# Substitutions in a minibinder against 8-oxo-dGTP diphosphatase

The target is an 8-oxo-dGTP diphosphatase from the Patescibacteria group, or possibly one domain of it.

Target sequence: MLDQKLEKNKYCVIVNGVVVKDGKILLAQRSLEEKHVPGCWSPPGGKLEETGTVWHALEKTVKKEILEEVGVEVEDKMYLLANNTFEHKEDDLLVLANVFLCKYKSGEPKPLEDTIAVKWVGEDEIGNYEFTHDNVKNYIVKAFEFLKNNQW

Starting minibinder (89 residues): GRLARLLARVEERLGPQAAEYLRLVASGRASDRQTDRLAAFYAWFVKSRGEGRKSSPVIKEAFRALREVALSSPQGEAFRRAFEEHMAQ

The two are predicted to dock like this:
Amino acid sequence: MLDQKLEKNKYCVIVNGVVVKDGKILLAQRSLEEKHVPGCWSPPGGKLEETGTVWHALEKTVKKEILEEVGVEVEDKMYLLANNTFEHKEDDLLVLANVFLCKYKSGEPKPLEDTIAVKWVGEDEIGNYEFTHDNVKNYIVKAFEFLKNNQW
Amino acid sequence: GRLARLLARVEERLGPQAAEYLRLVASGRASDRQTDRLAAFYAWFVKSRGEGRKSSPVIKEAFRALREVALSSPQGEAFRRAFEEHMAQ
């Protein structure tokens, strides 16, 4: 008689940083060489890669990814704007996404690593971009709503 | 000319890499990989619209410009074949 073990849900944990400067947000464009959603835009971000006990792992990761992908430093103060799960069916991945609102500190944005373009984008311009996912557009709208109602 | 204006539209709306690959396709100097990735990009756009994703008119116009330049170029047949392969996946 075989016992059937419950398979644990294993999530790929990702972070994105919506970097704000002068009422605009920083978007990064994916390379056409990418298998998934080539040439689409999103705030910079990446995977959580920590495997030990690390405090503030999400915030540390998003700060690192912003610097590596677009060359920008952000303030330590961050706001967890949103989080959500989704399934990346092409790769059989469950994803937990975490979105931080980040405040620009220094650095000239530039496309680094696998990023091919960067832009500061105002609220009235977001409709002119193809985002990597509809969830990205949704949390960008939330980011601009937050900025209208809060001093950032 | 017209080619320059279409390439500028692609660069403005779809980014510098798409414009670069398209320029190479238009001049017959694209590698097989560059042609393939440009075709994959266009195929992704076509598929995403078929799945109900909406795009603004300026983005649609930019993809039309990309298609027009690519198909009318010296490497147009290679682009078309790659596009059809990606659409079949």

The site lies mainly on two target loops, Ser31 to Pro38 and Gly127 to Asp134, and on nearby strands. It mixes nonpolar and acidic side chains. All structures and outcomes here are computed predictions, presumably reasonable but not measured.

## 1. R13K/R37A

R13K/R37A scores below the starting design. Binder Arg37, in helix 3, lies against target Leu32 and Glu33 and hydrogen-bonds to the backbone of Leu32 and Glu34. Alanine cannot supply those bonds, which probably matters more than losing the faint contact with target Asn128 at position 13 in helix 1.

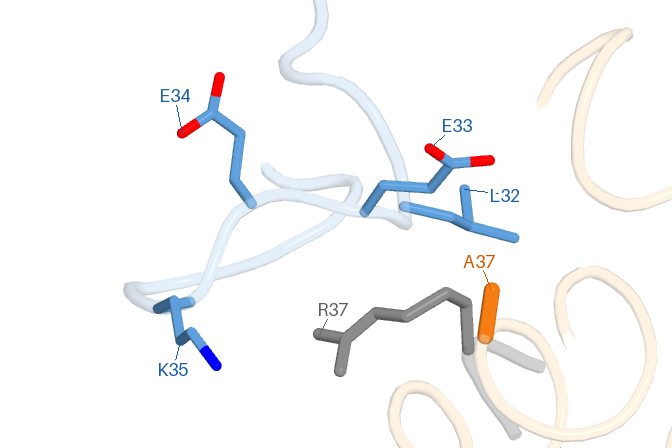
R37A is shown with the old side chain gray, the new one orange, and target Leu32, Glu33, Glu34 and Lys35 blue. The close-ups each come from a single predicted structure, whose polar contacts are dashed; the discussion ignores those that don't recur across predictions.

## 2. L14F/P16K

With L14F/P16K, the binder again scores below the start. Position 14 in helix 1 keeps its backbone hydrogen bond to target Gln29, but lysine does not reproduce the packing of Pro16, in helix 2, against target Ala117. Farther away, binder Arg53 loses its bonds to target Glu130 and Phe131, while binder Arg49 pairs with that glutamate.

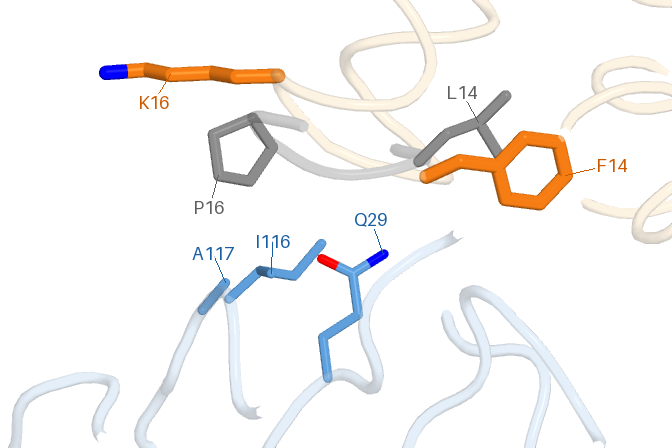
L14F/P16K is shown with target Gln29, Ile116 and Ala117.

## 3. A18S/R33N

A18S/R33N scores far below the start, and no reliable binding mode emerges. Neutral asparagine cannot replace the salt bridge from Arg33, in helix 3, to target Glu33. Serine adds polarity in helix 2, where Ala18 grazes the nonpolar target Leu32. Either substitution could be responsible.

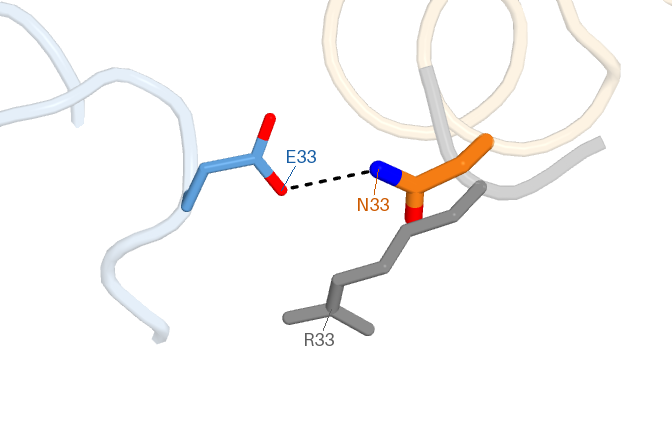
R33N is shown with target Glu33.

## 4. R9L/V58E

The R9L/V58E variant scores below the start. Position 9 in helix 1 makes no lasting target contact with either side chain. Val58, in helix 4, rests against target Asn128 and glutamate does not, so this lost packing is the likelier cause.

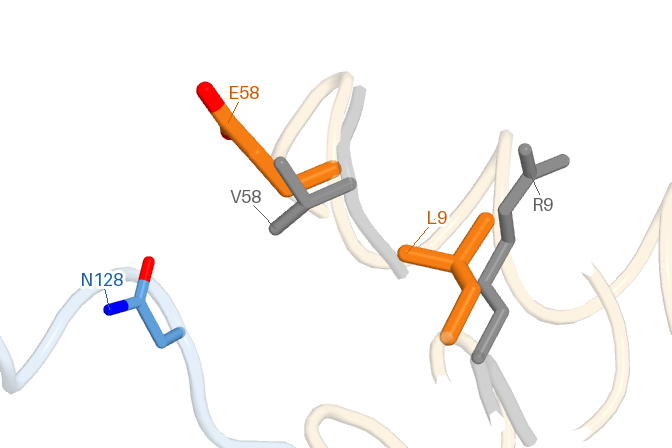
R9L/V58E is shown with target Asn128.

## 5. L14F/R53F

Combining L14F/R53F gives a design that scores far below the start and cannot be placed confidently. The binder loop residue Arg53 normally forms a salt bridge with target Glu130 and a hydrogen bond to the Phe131 backbone, and a phenyl ring can do neither. Since L14F keeps its backbone contact in round 2, suspicion falls on R53F.

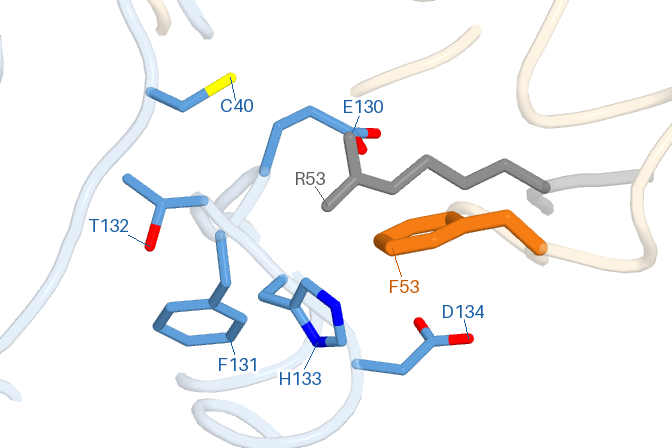
R53F is shown with target Cys40 and Glu130 through Asp134.

## 6. A18L/W44V

A18L/W44V also scores far below the start, with its placement uncertain. Trp44, in helix 3, covers target Val37, Pro38 and Cys40. Valine is smaller and less suited to a helix, while leucine at position 18 may crowd target Leu32. This round cannot separate the two effects.

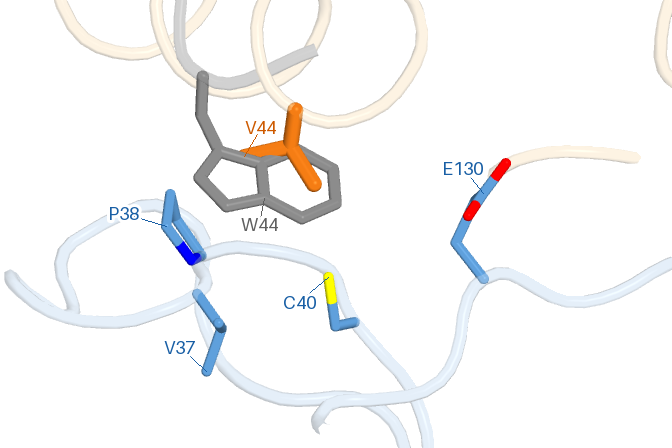
W44V is shown with target Val37, Pro38, Cys40 and Glu130.

## 7. R13S/A18L

With R13S/A18L, the design scores far below the start and yields no dependable complex. Binder Arg13 only brushes target Asn128, so serine has little contact to lose. A18L is shared with round 6, suggesting that there is little room beside target Leu32.

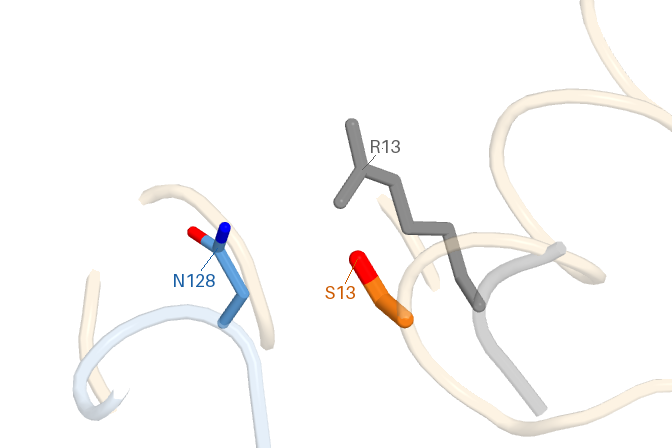
R13S is shown with target Asn128.

## 8. R53I/V58D

R53I/V58D scores far below the start, and its docking is unresolved. Isoleucine lacks the charge and hydrogen-bond donors that Arg53 offers target Glu130 and Phe131. Aspartate puts an acid where Val58 meets target Asn128, as glutamate does in round 4. Both may disturb contact with the same target loop.

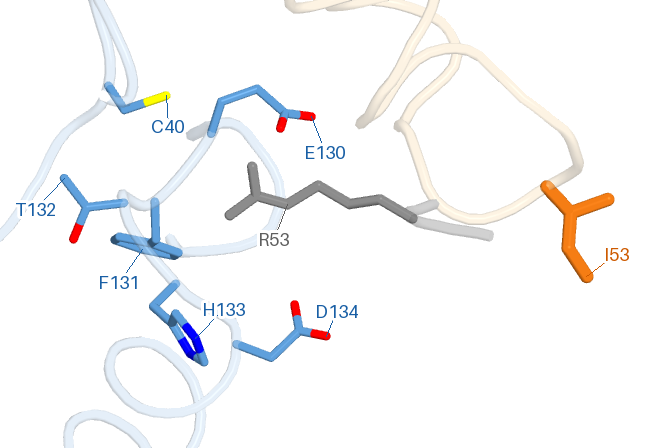
R53I is laid onto the earlier design's pose, with target Cys40 and Glu130 through Asp134.

## 9. G15Q/R37N

The G15Q/R37N design scores far below the start, without a trustworthy orientation. Asparagine is probably too short to reach the target Leu32 and Glu34 backbone as Arg37 does. Gly15 scarcely meets target Gln29, but its flexibility may help the binder turn between helices 1 and 2.

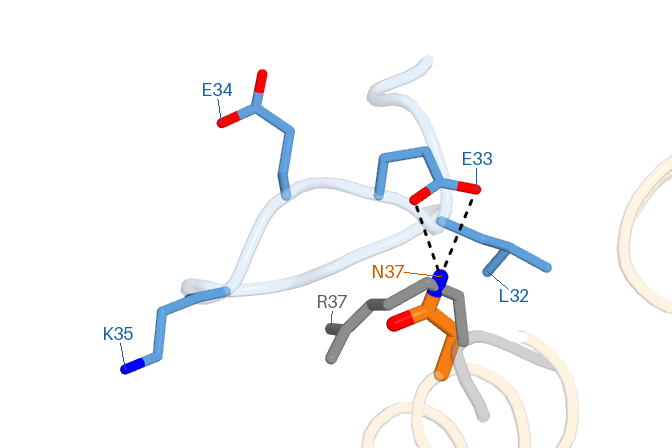
R37N is shown with target Leu32, Glu33, Glu34 and Lys35.

## 10. R13Y/L38I

R13Y/L38I scores above the start and becomes the best design so far, so both substitutions carry forward. Tyr13 packs against target Asn128, which arginine only skims, plausibly because a flat ring suits the flat amide. Position 38 in helix 3 stays in marginal contact with target Leu32. The contacts point to tyrosine, although it is not tested alone.

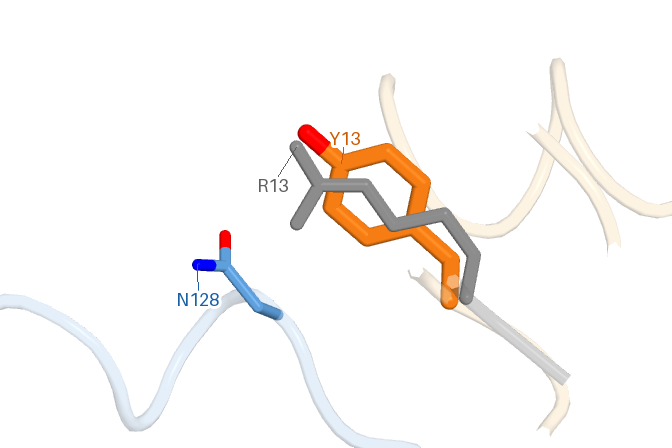
R13Y is shown with target Asn128.

## 11. W44R/R53F

Against the new best design so far, W44R/R53F scores far below, and its binding mode is uncertain. In the parent, Trp44 contacts target Val37, Pro38, Cys40 and Glu130, so arginine brings charge to a largely nonpolar patch. Phenylalanine again removes Arg53's polar bonds, which now include one to the target Thr132 backbone.

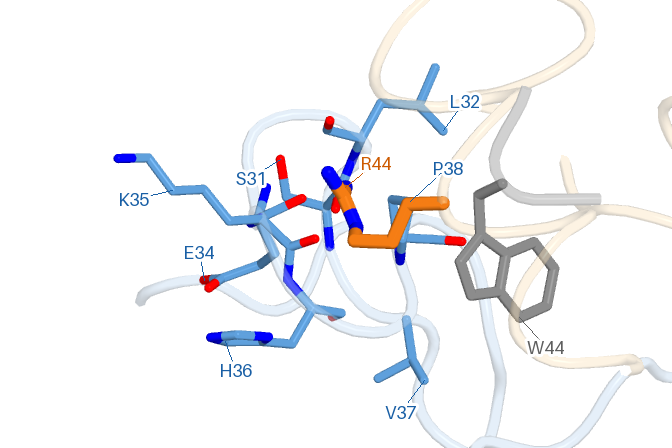
W44R is laid onto the earlier design's pose, with target Ser31, Leu32 and Glu34 through Pro38.

## 12. Y13R/E85A

Y13R/E85A scores far below the best design so far. Restoring Arg13 reduces the packing against target Asn128 to a glancing touch, and binder Ile59 loses contact with target Tyr129. Position 85 in helix 5 has no persistent target contact before or after, making Y13R the likelier cause.

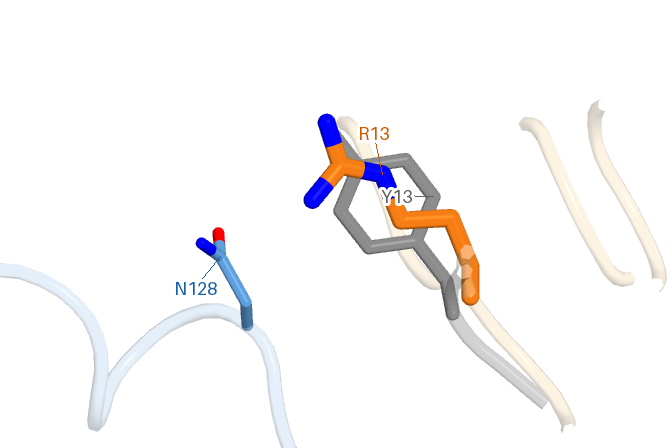
Y13R is shown with target Asn128.

## 13. Y13E/Q17R

With Y13E/Q17R, the binder scores far below the best design so far and has no reliable placement. Glutamate removes the ring beside target Asn128. Gln17, in helix 2, fits against target Leu32 and Ile116 and hydrogen-bonds to the Leu32 backbone, an arrangement the longer, charged arginine may not preserve.

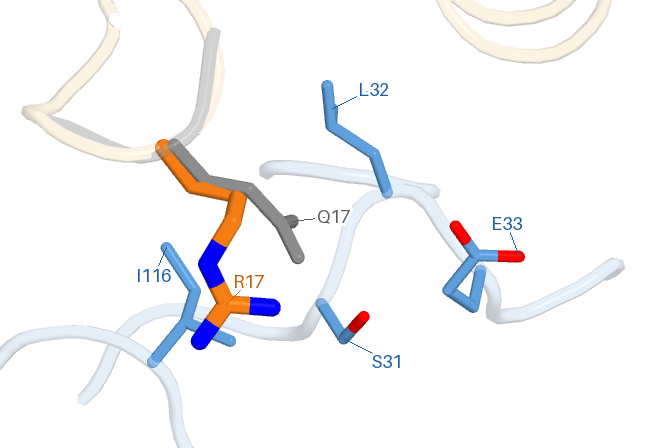
Q17R is laid onto the earlier design's pose, with target Ser31, Leu32, Glu33 and Ile116.

## 14. L14Y/R53Y

The L14Y/R53Y variant scores far below the best design so far and does not dock convincingly. Tyrosine can donate a hydrogen bond but cannot replace Arg53's salt bridge to target Glu130. Leu14 meets target Gln29 through its own backbone, so any effect of L14Y may be indirect.

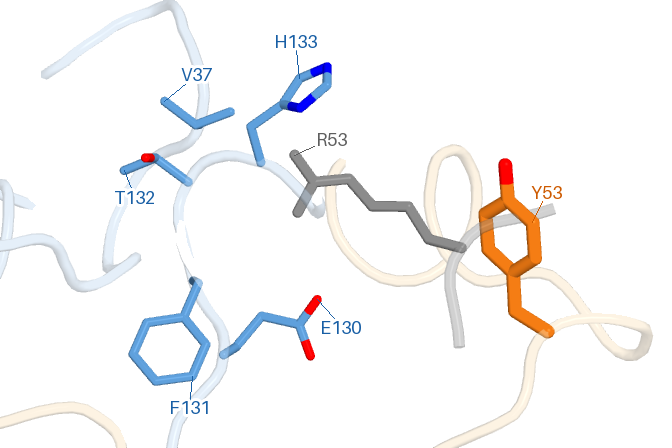
R53Y is laid onto the earlier design's pose, with target Val37 and Glu130 through His133.

## 15. Y13R/A26E

Y13R/A26E scores far below the best design so far. Arg13 hydrogen-bonds to target Asn128 in place of the tyrosine packing, while position 26 in helix 2 remains without a stable target contact. Together with round 12, this suggests that arginine is a poor replacement for the ring even when it forms that bond.

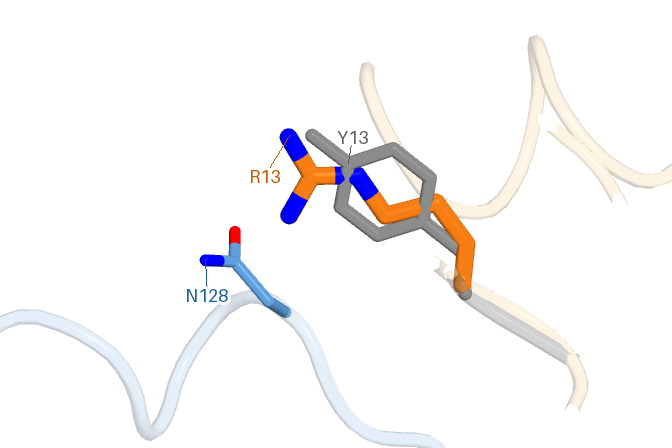
Y13R is shown beside target Asn128.

## 16. I38L/W44N

I38L/W44N scores above the best design so far, and both substitutions are kept. The restored Leu38, like isoleucine, only grazes target Leu32. Asn44 retains contact with target Pro38 but gives up tryptophan's contacts with target Val37, Cys40 and Glu130. These losses do not explain the gain. The smaller side chain may leave room for binder Phe45 and Arg49, which engage target Glu130 in this design, but neither substitution is isolated.

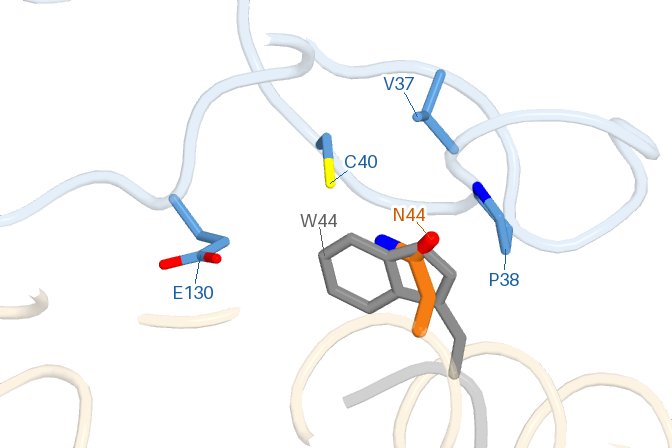
W44N is shown with target Val37, Pro38, Cys40 and Glu130.

## What the target asks of a binder

The overall best design comes from round 16. It differs from the start by R13Y/W44N and scores far above it, with a confidently predicted interface.

Final sequence: GRLARLLARVEEYLGPQAAEYLRLVASGRASDRQTDRLAAFYANFVKSRGEGRKSSPVIKEAFRALREVALSSPQGEAFRRAFEEHMAQ

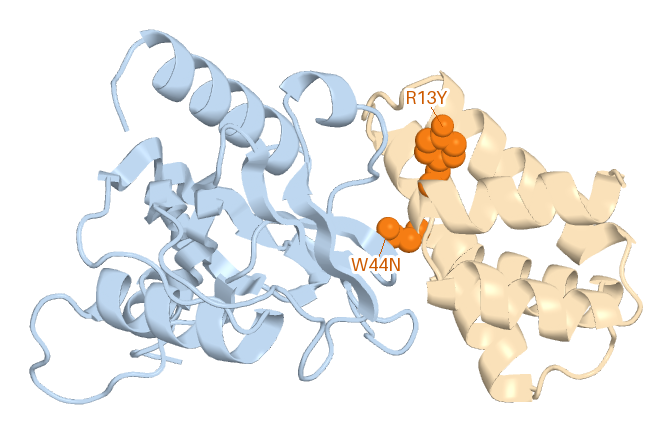
The final complex has the target in pale blue, the binder in pale orange, and side chains that differ from the start as orange spheres.

Around target Leu32, the predictions favor close packing by binder Gln17, a small Ala18, and aromatic Tyr21 and Phe41, with Pro16 against target Ala117 nearby. Two long, basic side chains complete this patch: binder Arg33 pairs with target Glu33, and Arg37 reaches the target backbone.

On the other loop, they favor positive charge from binder Arg49 and Arg53 facing target Glu130, with Arg53 also reaching target Asp134 and the Phe131 backbone. Binder Ser55 and Ser56 add hydrogen bonds, while the Tyr13 ring and nonpolar Val58 and Ile59 surround target Asn128. Binder position 44 need not be large, since asparagine is accepted, although variants with valine or arginine there fare poorly.

The predictions argue against replacing binder Arg53 or Arg37, enlarging Ala18, putting an acid at position 58, or exchanging Tyr13 for a charged residue. Because every round changes two positions, these preferences remain inferences from recurring patterns.